Editing a nanobody against the acetylase RimI

The starting design was a nanobody modelled against ribosomal protein S18 acetylase RimI from Paenibacillus. Its CDR1 loop lay along a charged target helix, CDR2 pressed aromatic side chains into a largely hydrophobic surface, and CDR3 reached neighboring strands and loops.

Target sequence: MLRLRKPKRDDPLIYKLIVKELIPQSHLQWDQQQILDDLPDRLGEGVTYVETTRGRFMGFIHVFKHQENLVIDMLAVDSRYQGTGIGSKLLEKAEHYGLLKKCRQSVLLSDYGNEQAKRFYLRHGYHIARFLPSVICYEMTKKL

Starting nanobody: EVQLVESGGGLVQAGGSLRLSCVASGINVLVEILAWYRQPPGNERDWVATIFSWFTSYADSVKGRFTVSRDNAKNTLYLQMNSLEPEDTATYYCWDYQNEIWGQGTLVTVSS

A model of the two together, with the target as the first chain:
Amino acid sequence: MLRLRKPKRDDPLIYKLIVKELIPQSHLQWDQQQILDDLPDRLGEGVTYVETTRGRFMGFIHVFKHQENLVIDMLAVDSRYQGTGIGSKLLEKAEHYGLLKKCRQSVLLSDYGNEQAKRFYLRHGYHIARFLPSVICYEMTKKL
Amino acid sequence: EVQLVESGGGLVQAGGSLRLSCVASGINVLVEILAWYRQPPGNERDWVATIFSWFTSYADSVKGRFTVSRDNAKNTLYLQMNSLEPEDTATYYCWDYQNEIWGQGTLVTVSS
């Protein structure tokens, strides 16, 4: 079931997915206390959609509008449910939100070493706009 | 309008500490990719540190001595500089990757 985030119910599970699925894909240093301190405020910007099925927290996407861009801040699917179309459902929902907010394009950062994410976004019509060396990420964009 | 204003520079003896601040307006420091650069006298700007999401990255020359952080309530980026060396003497700038905007800089002088 695709739905809006419920902070008290979902935030502990979102935190676990960040640590489990997103952090290992980065070449950067990270700070667990920084995640705990910042997550409620970060998720308070924009909108978060979650995918759940009868007690199973399967994935989430967090997005916000920045000027004319829909920024895909985070997208994570539990490894047990990857390859089942959940990521595509979350992305399509967020892109629709971007259209409703009059965004001209969607923008995200994909970690250099995350070939699965890069292929996923390429399949959904994104292209690599540039490489950002200081964070070791590709900036990827798609016209909405 | 996006603005970045650095402060906290000054004269400090080798081995000392300073904390630089970069107050932002027109952006939210929590969601931006923000960095510190420094320009030693007569040289080009060198990357120092970046903060993005929950991640930080540091130039090898400052690892273990410098720490970048944010205060979301004050919309401010910080650079804590410890164990300062004369080679750390530079004008320090904050940078916003998404908007490609520099601050005006704050001078740090480390004396022997």

Numbering runs sequentially along each chain and follows no antibody scheme. All structures and binding changes were computed, and none was checked by experiment. Each step edited the template, meaning the best nanobody so far.

Step 1, S53Y+W54H+S57I, was predicted to weaken binding greatly. Both serines had only grazed the target, whereas W54 had nestled among target residues including I18, I35, L39 and M74. A smaller, polar histidine may have suited that surface poorly, but the variant could not be placed reliably, and no edit was tested alone.

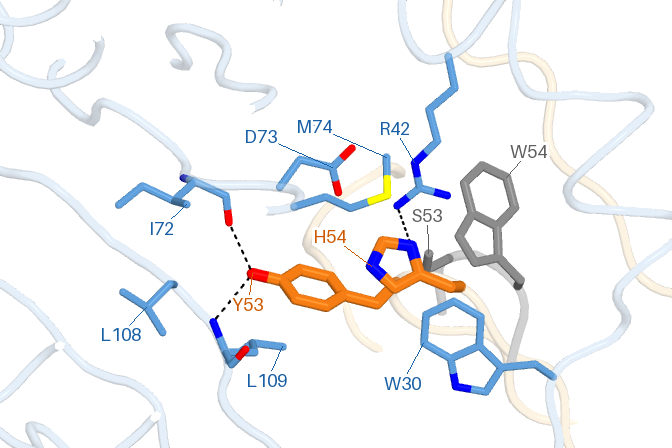
W54H and S53Y near target W30, R42 and M74, with old side chains in gray, new ones in orange and target residues in blue. These views use one predicted model apiece and draw its polar contacts as dashes; a bond that most other predictions lack is treated as absent in the text.

With N28D in step 2, computed binding went down sharply. N28 had hydrogen-bonded to target E45. The new pose was uncertain, but an aspartate would plausibly repel that glutamate.

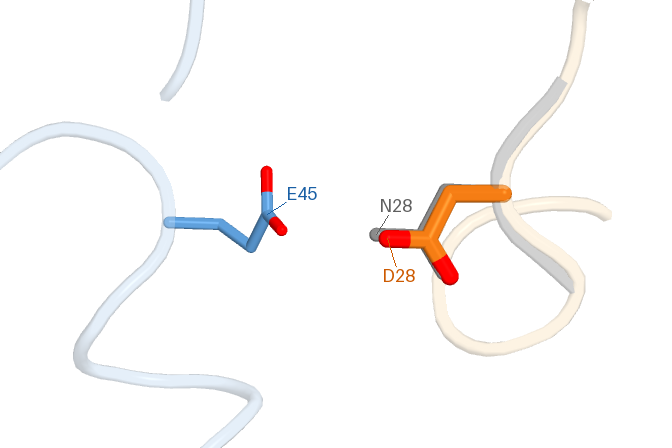
N28D beside target E45, with the variant laid onto the earlier design's pose.

Step 3, L30V+F55Y+T56D, decreased predicted affinity. L30 had rested on the target's charged helix, F55 had lain against target I23, S26, L28 and W30, and T56 had paired its backbone with that of target Q29. No dependable pose emerged to show which edit mattered.

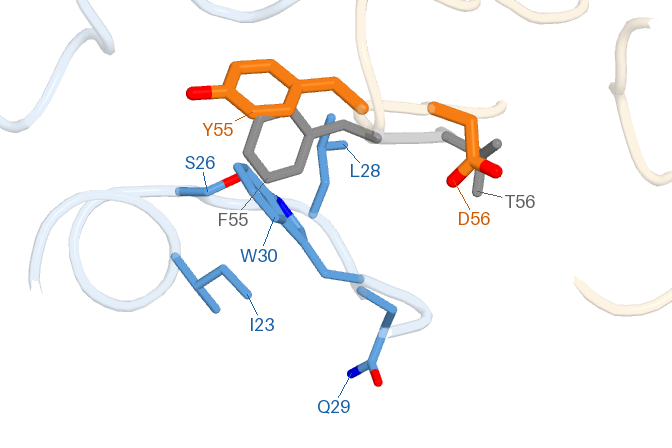
F55Y and T56D near target L28, Q29 and W30.

The Y97S variant of step 4 was expected to be a weaker binder. The tyrosine had covered target L132 and hydrogen-bonded to target S134. Serine was probably too short to do the same, although its placement remained unresolved.

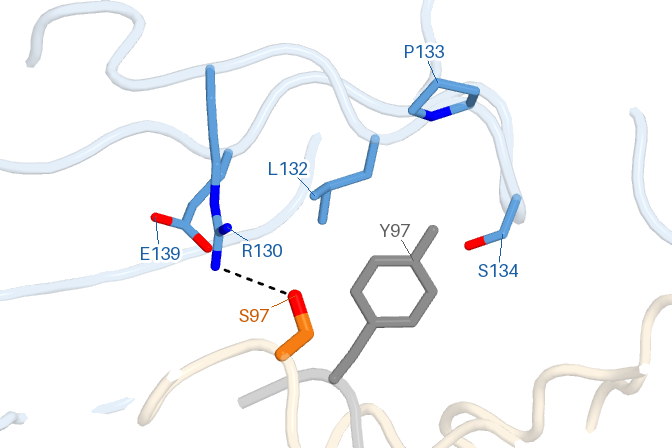
Y97S near target L132 and S134.

Step 5, V31L, was predicted to strengthen binding greatly. Valine had touched only target F64, while the longer leucine also reached target R42 and E45, apparently filling spare room. Binder E32 gained a hydrogen bond to target H66, and binder N28 lost its bond to target E45. This variant became the template.

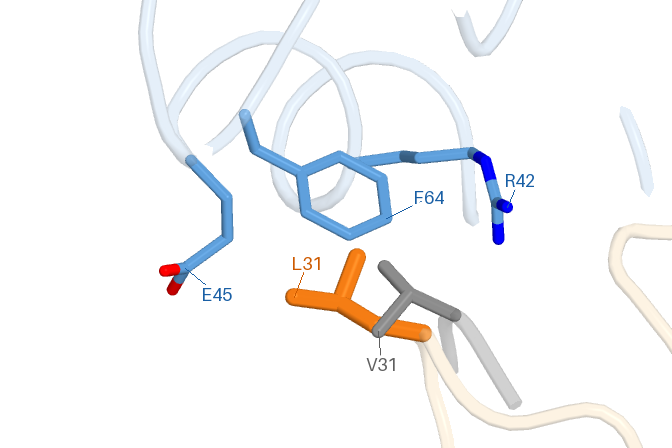
V31L among target R42, E45 and F64.

In step 6, L30R+W54F+F55G increased predicted affinity. R30 kept leucine's contacts and added salt bridges to target D38, D41 and E45, an acidic cluster well suited to arginine. F54 gave up target I18 and M74 for W30 and D38, while G55 shed most of the former ring's packing. Binder N28 regained its hydrogen bond, but binder S53 and R70 lost their links to target R42 and D38, respectively. All three edits were carried forward, their separate contributions unknown.

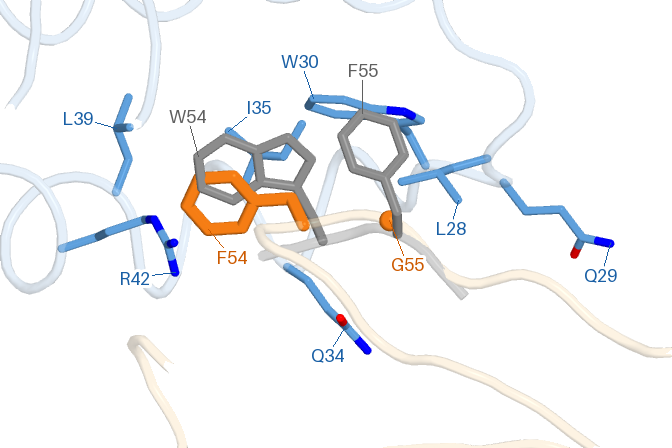
W54F and F55G near target L28, W30, I35 and L39.

Step 7, F52I+S53K+Y97N, left computed binding about the same. I52 lost contact with target V135, and N97 lacked tyrosine's hydrogen bonds to target R130 and E139. K53 lay along target R42 and bonded to the backbone of target D73, perhaps offsetting those losses. The template was retained.

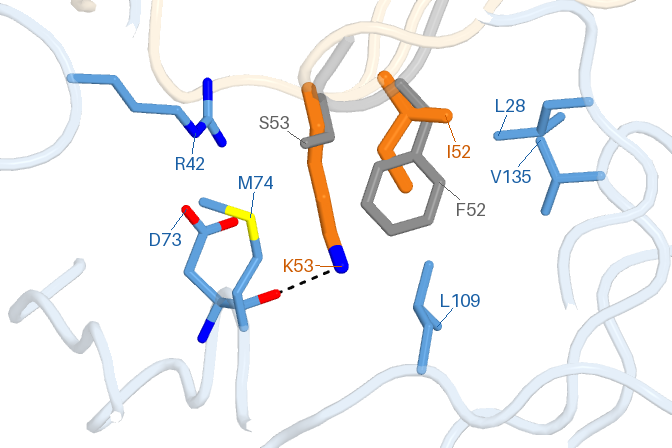
F52I and S53K near target R42, D73, L109 and V135.

F52V alone, in step 8, also made little difference to predicted affinity and was not adopted. Valine still touched target L28 but no longer reached target L109 or V135, suggesting that the ring at this position was dispensable.

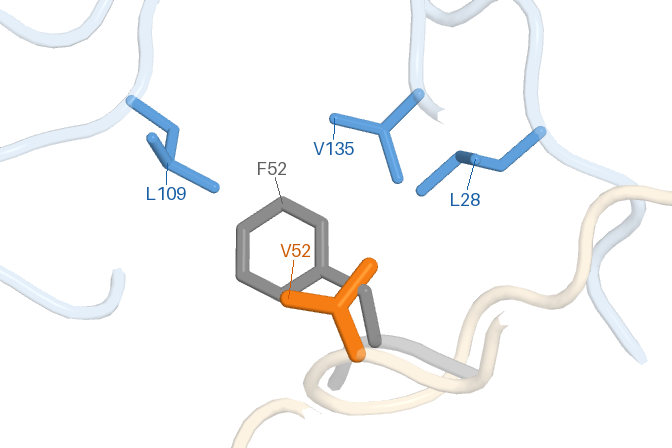
F52V near target L28, L109 and V135.

The step 9 variant, I33M+N99D+E100K, was predicted to bind more tightly. Flexible M33 reached the hydrophobic target residues L132 and V135, where isoleucine had met L109. D99 kept a hydrogen bond to target Q67 and added one to target H66. K100 made no stable contact, giving up a salt bridge to target R130. The gains seemingly outweighed this and other losses, and the three edits joined the template.

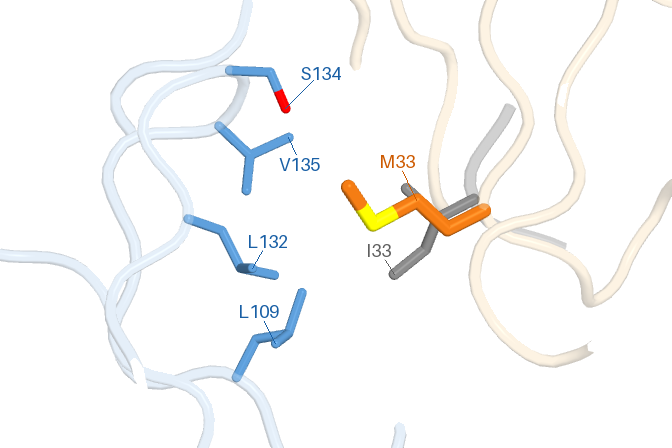
I33M near target L109, L132 and V135.

Step 10, T56Q, left predicted affinity essentially unchanged. The backbone hydrogen bond to target Q29 persisted, and glutamine added a bond to target Q34. Such polar contacts often merely replace bonds to water, which may explain the result. The template kept T56.

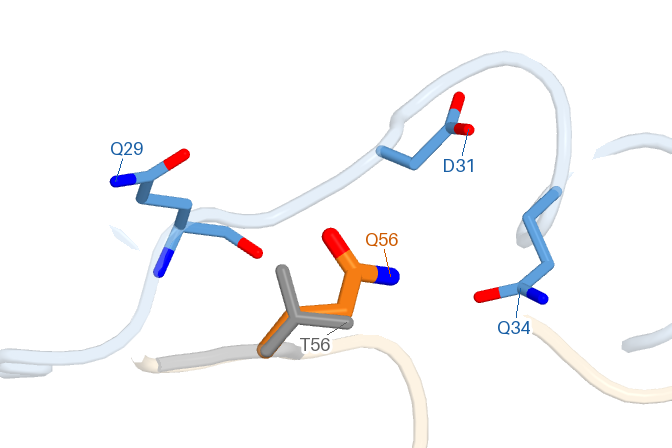
T56Q near target Q29 and Q34.

After L31G+F52L+G55S in step 11, computed binding went down steeply. L52 added contact with target V135, and S55 with target L28 and W30, but glycine left leucine's place beside target R42, E45 and F64 nearly empty. That vacancy was a likely cause.

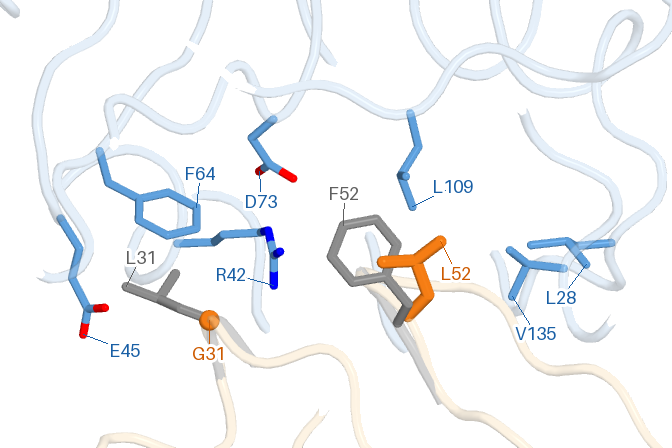
F52L and L31G near target R42, F64, L109 and V135.

Step 12, L31I+S57W+Y58D, was expected to give a much weaker binder. I31 lost contact with target R42, and D58 with target Q29. W57 traded a hydrogen bond to the backbone of target S134 for packing along that loop. Binder R30 also lost its salt bridge to target E45, so several losses may have added up.

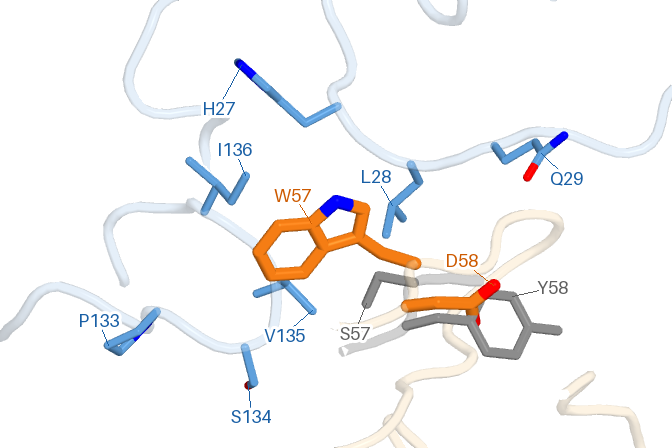
S57W and Y58D near target Q29, S134, V135 and I136.

Predicted affinity decreased greatly with L31W+T50D+G55Q in step 13. W31 kept leucine's partners and reached target H62, while D50 hydrogen-bonded to target S134 and Q55 to target S26 and W30. However, binder N28 and R30 lost their bonds to target E45 and D41, respectively. The bulky tryptophan may have disturbed its CDR1 neighbors.

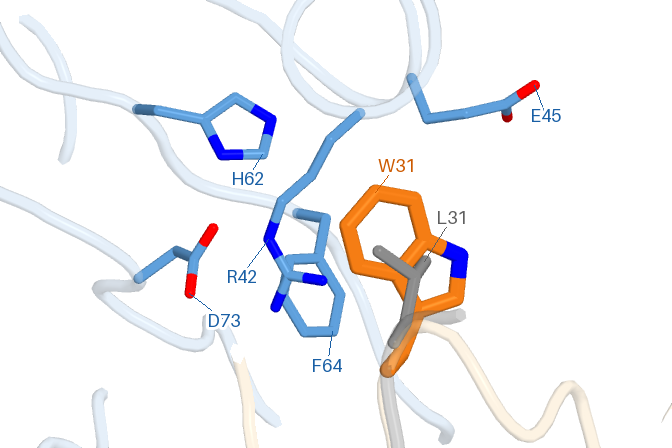
L31W among target R42, E45, H62 and F64.

Step 14, F54Y+T56H+Y97I, was predicted to weaken binding. Y54 added hydrogen bonds to target D31 and D38, and H56 preserved the backbone pairing. I97 stayed on target L132 and bonded to target R130 but lost target E139. Since Y97 had been replaced without net cost in step 7, these contacts offered no clear explanation.

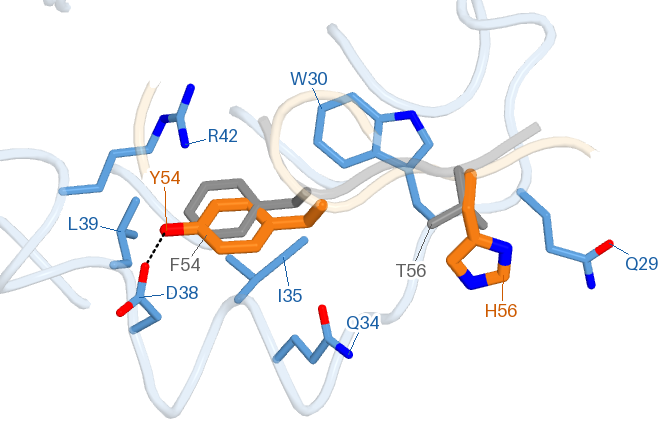
F54Y and T56H near target Q29, W30 and D38.

With R30M+S53G+S57N in step 15, computed binding held roughly level, and the template stayed. M30 lacked the salt bridges but still lay along the helix, keeping its backbone bond to target R42. Position 53 remained marginal, and N57 added contact with target L28. Either that compensated, or arginine's charge mattered less than its packing.

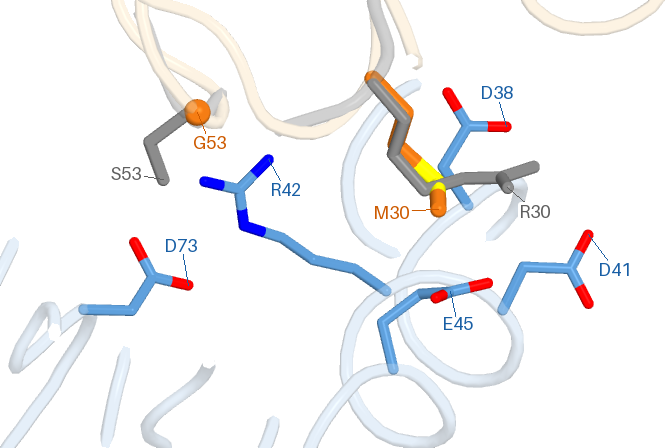
R30M and S53G near target D38, D41, R42 and E45.

The variant in step 16, L31V+Y97W+D99E, was predicted to bind far more weakly. V31 fell short of target R42, W97 lost the hydrogen bond to target E139, and E99 kept the bonds to target H66 and Q67. Undoing the edit of step 5 probably contributed, though it was not isolated here.

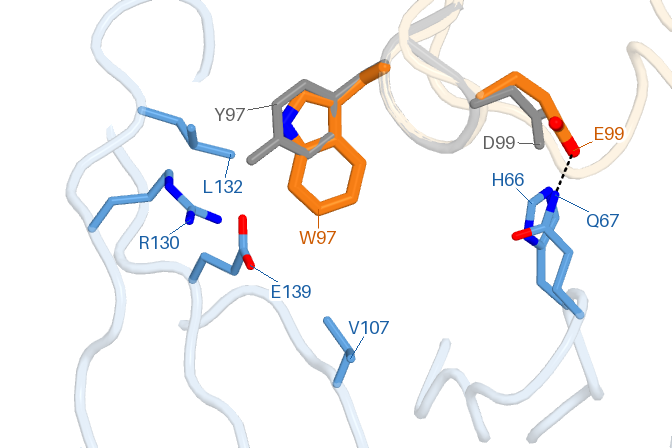
Y97W and D99E near target H66, Q67, L132 and E139.

The best design overall was the template from step 9, carrying L30R+V31L+I33M+W54F+F55G+N99D+E100K. It was predicted to bind much more tightly than the starting nanobody, with a confidently modelled interface.

Final nanobody: EVQLVESGGGLVQAGGSLRLSCVASGINVRLEMLAWYRQPPGNERDWVATIFSFGTSYADSVKGRFTVSRDNAKNTLYLQMNSLEPEDTATYYCWDYQDKIWGQGTLVTVSS

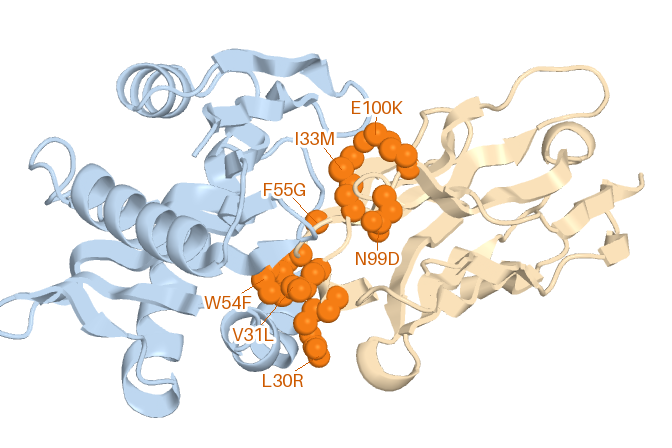
The final complex, with the target in pale blue, the binder in pale orange and side chains that differ from the start as orange spheres.

Against this target, the predictions most clearly favored leucine at binder position 31, fitted against target R42, E45 and F64. It was the only edit to help on its own, and every variant that replaced it fared far worse, although each carried other edits too. Beside it, they favored a long side chain at position 30, arginine or methionine, lying along the charged helix.

On the evidence of grouped edits, the predictions also favored phenylalanine at binder position 54 against target W30, I35 and L39, methionine at 33 against target L132 and V135, and aspartate at 99 bonding to target H66 and Q67. Tyrosine was the safest choice at 97, while 52 tolerated smaller hydrophobic residues and 56 bound mainly through its backbone. They argued against aspartate at 28 near target E45, serine at 97, and shrinking, enlarging or rebranching the leucine at 31, even when new contacts appeared elsewhere.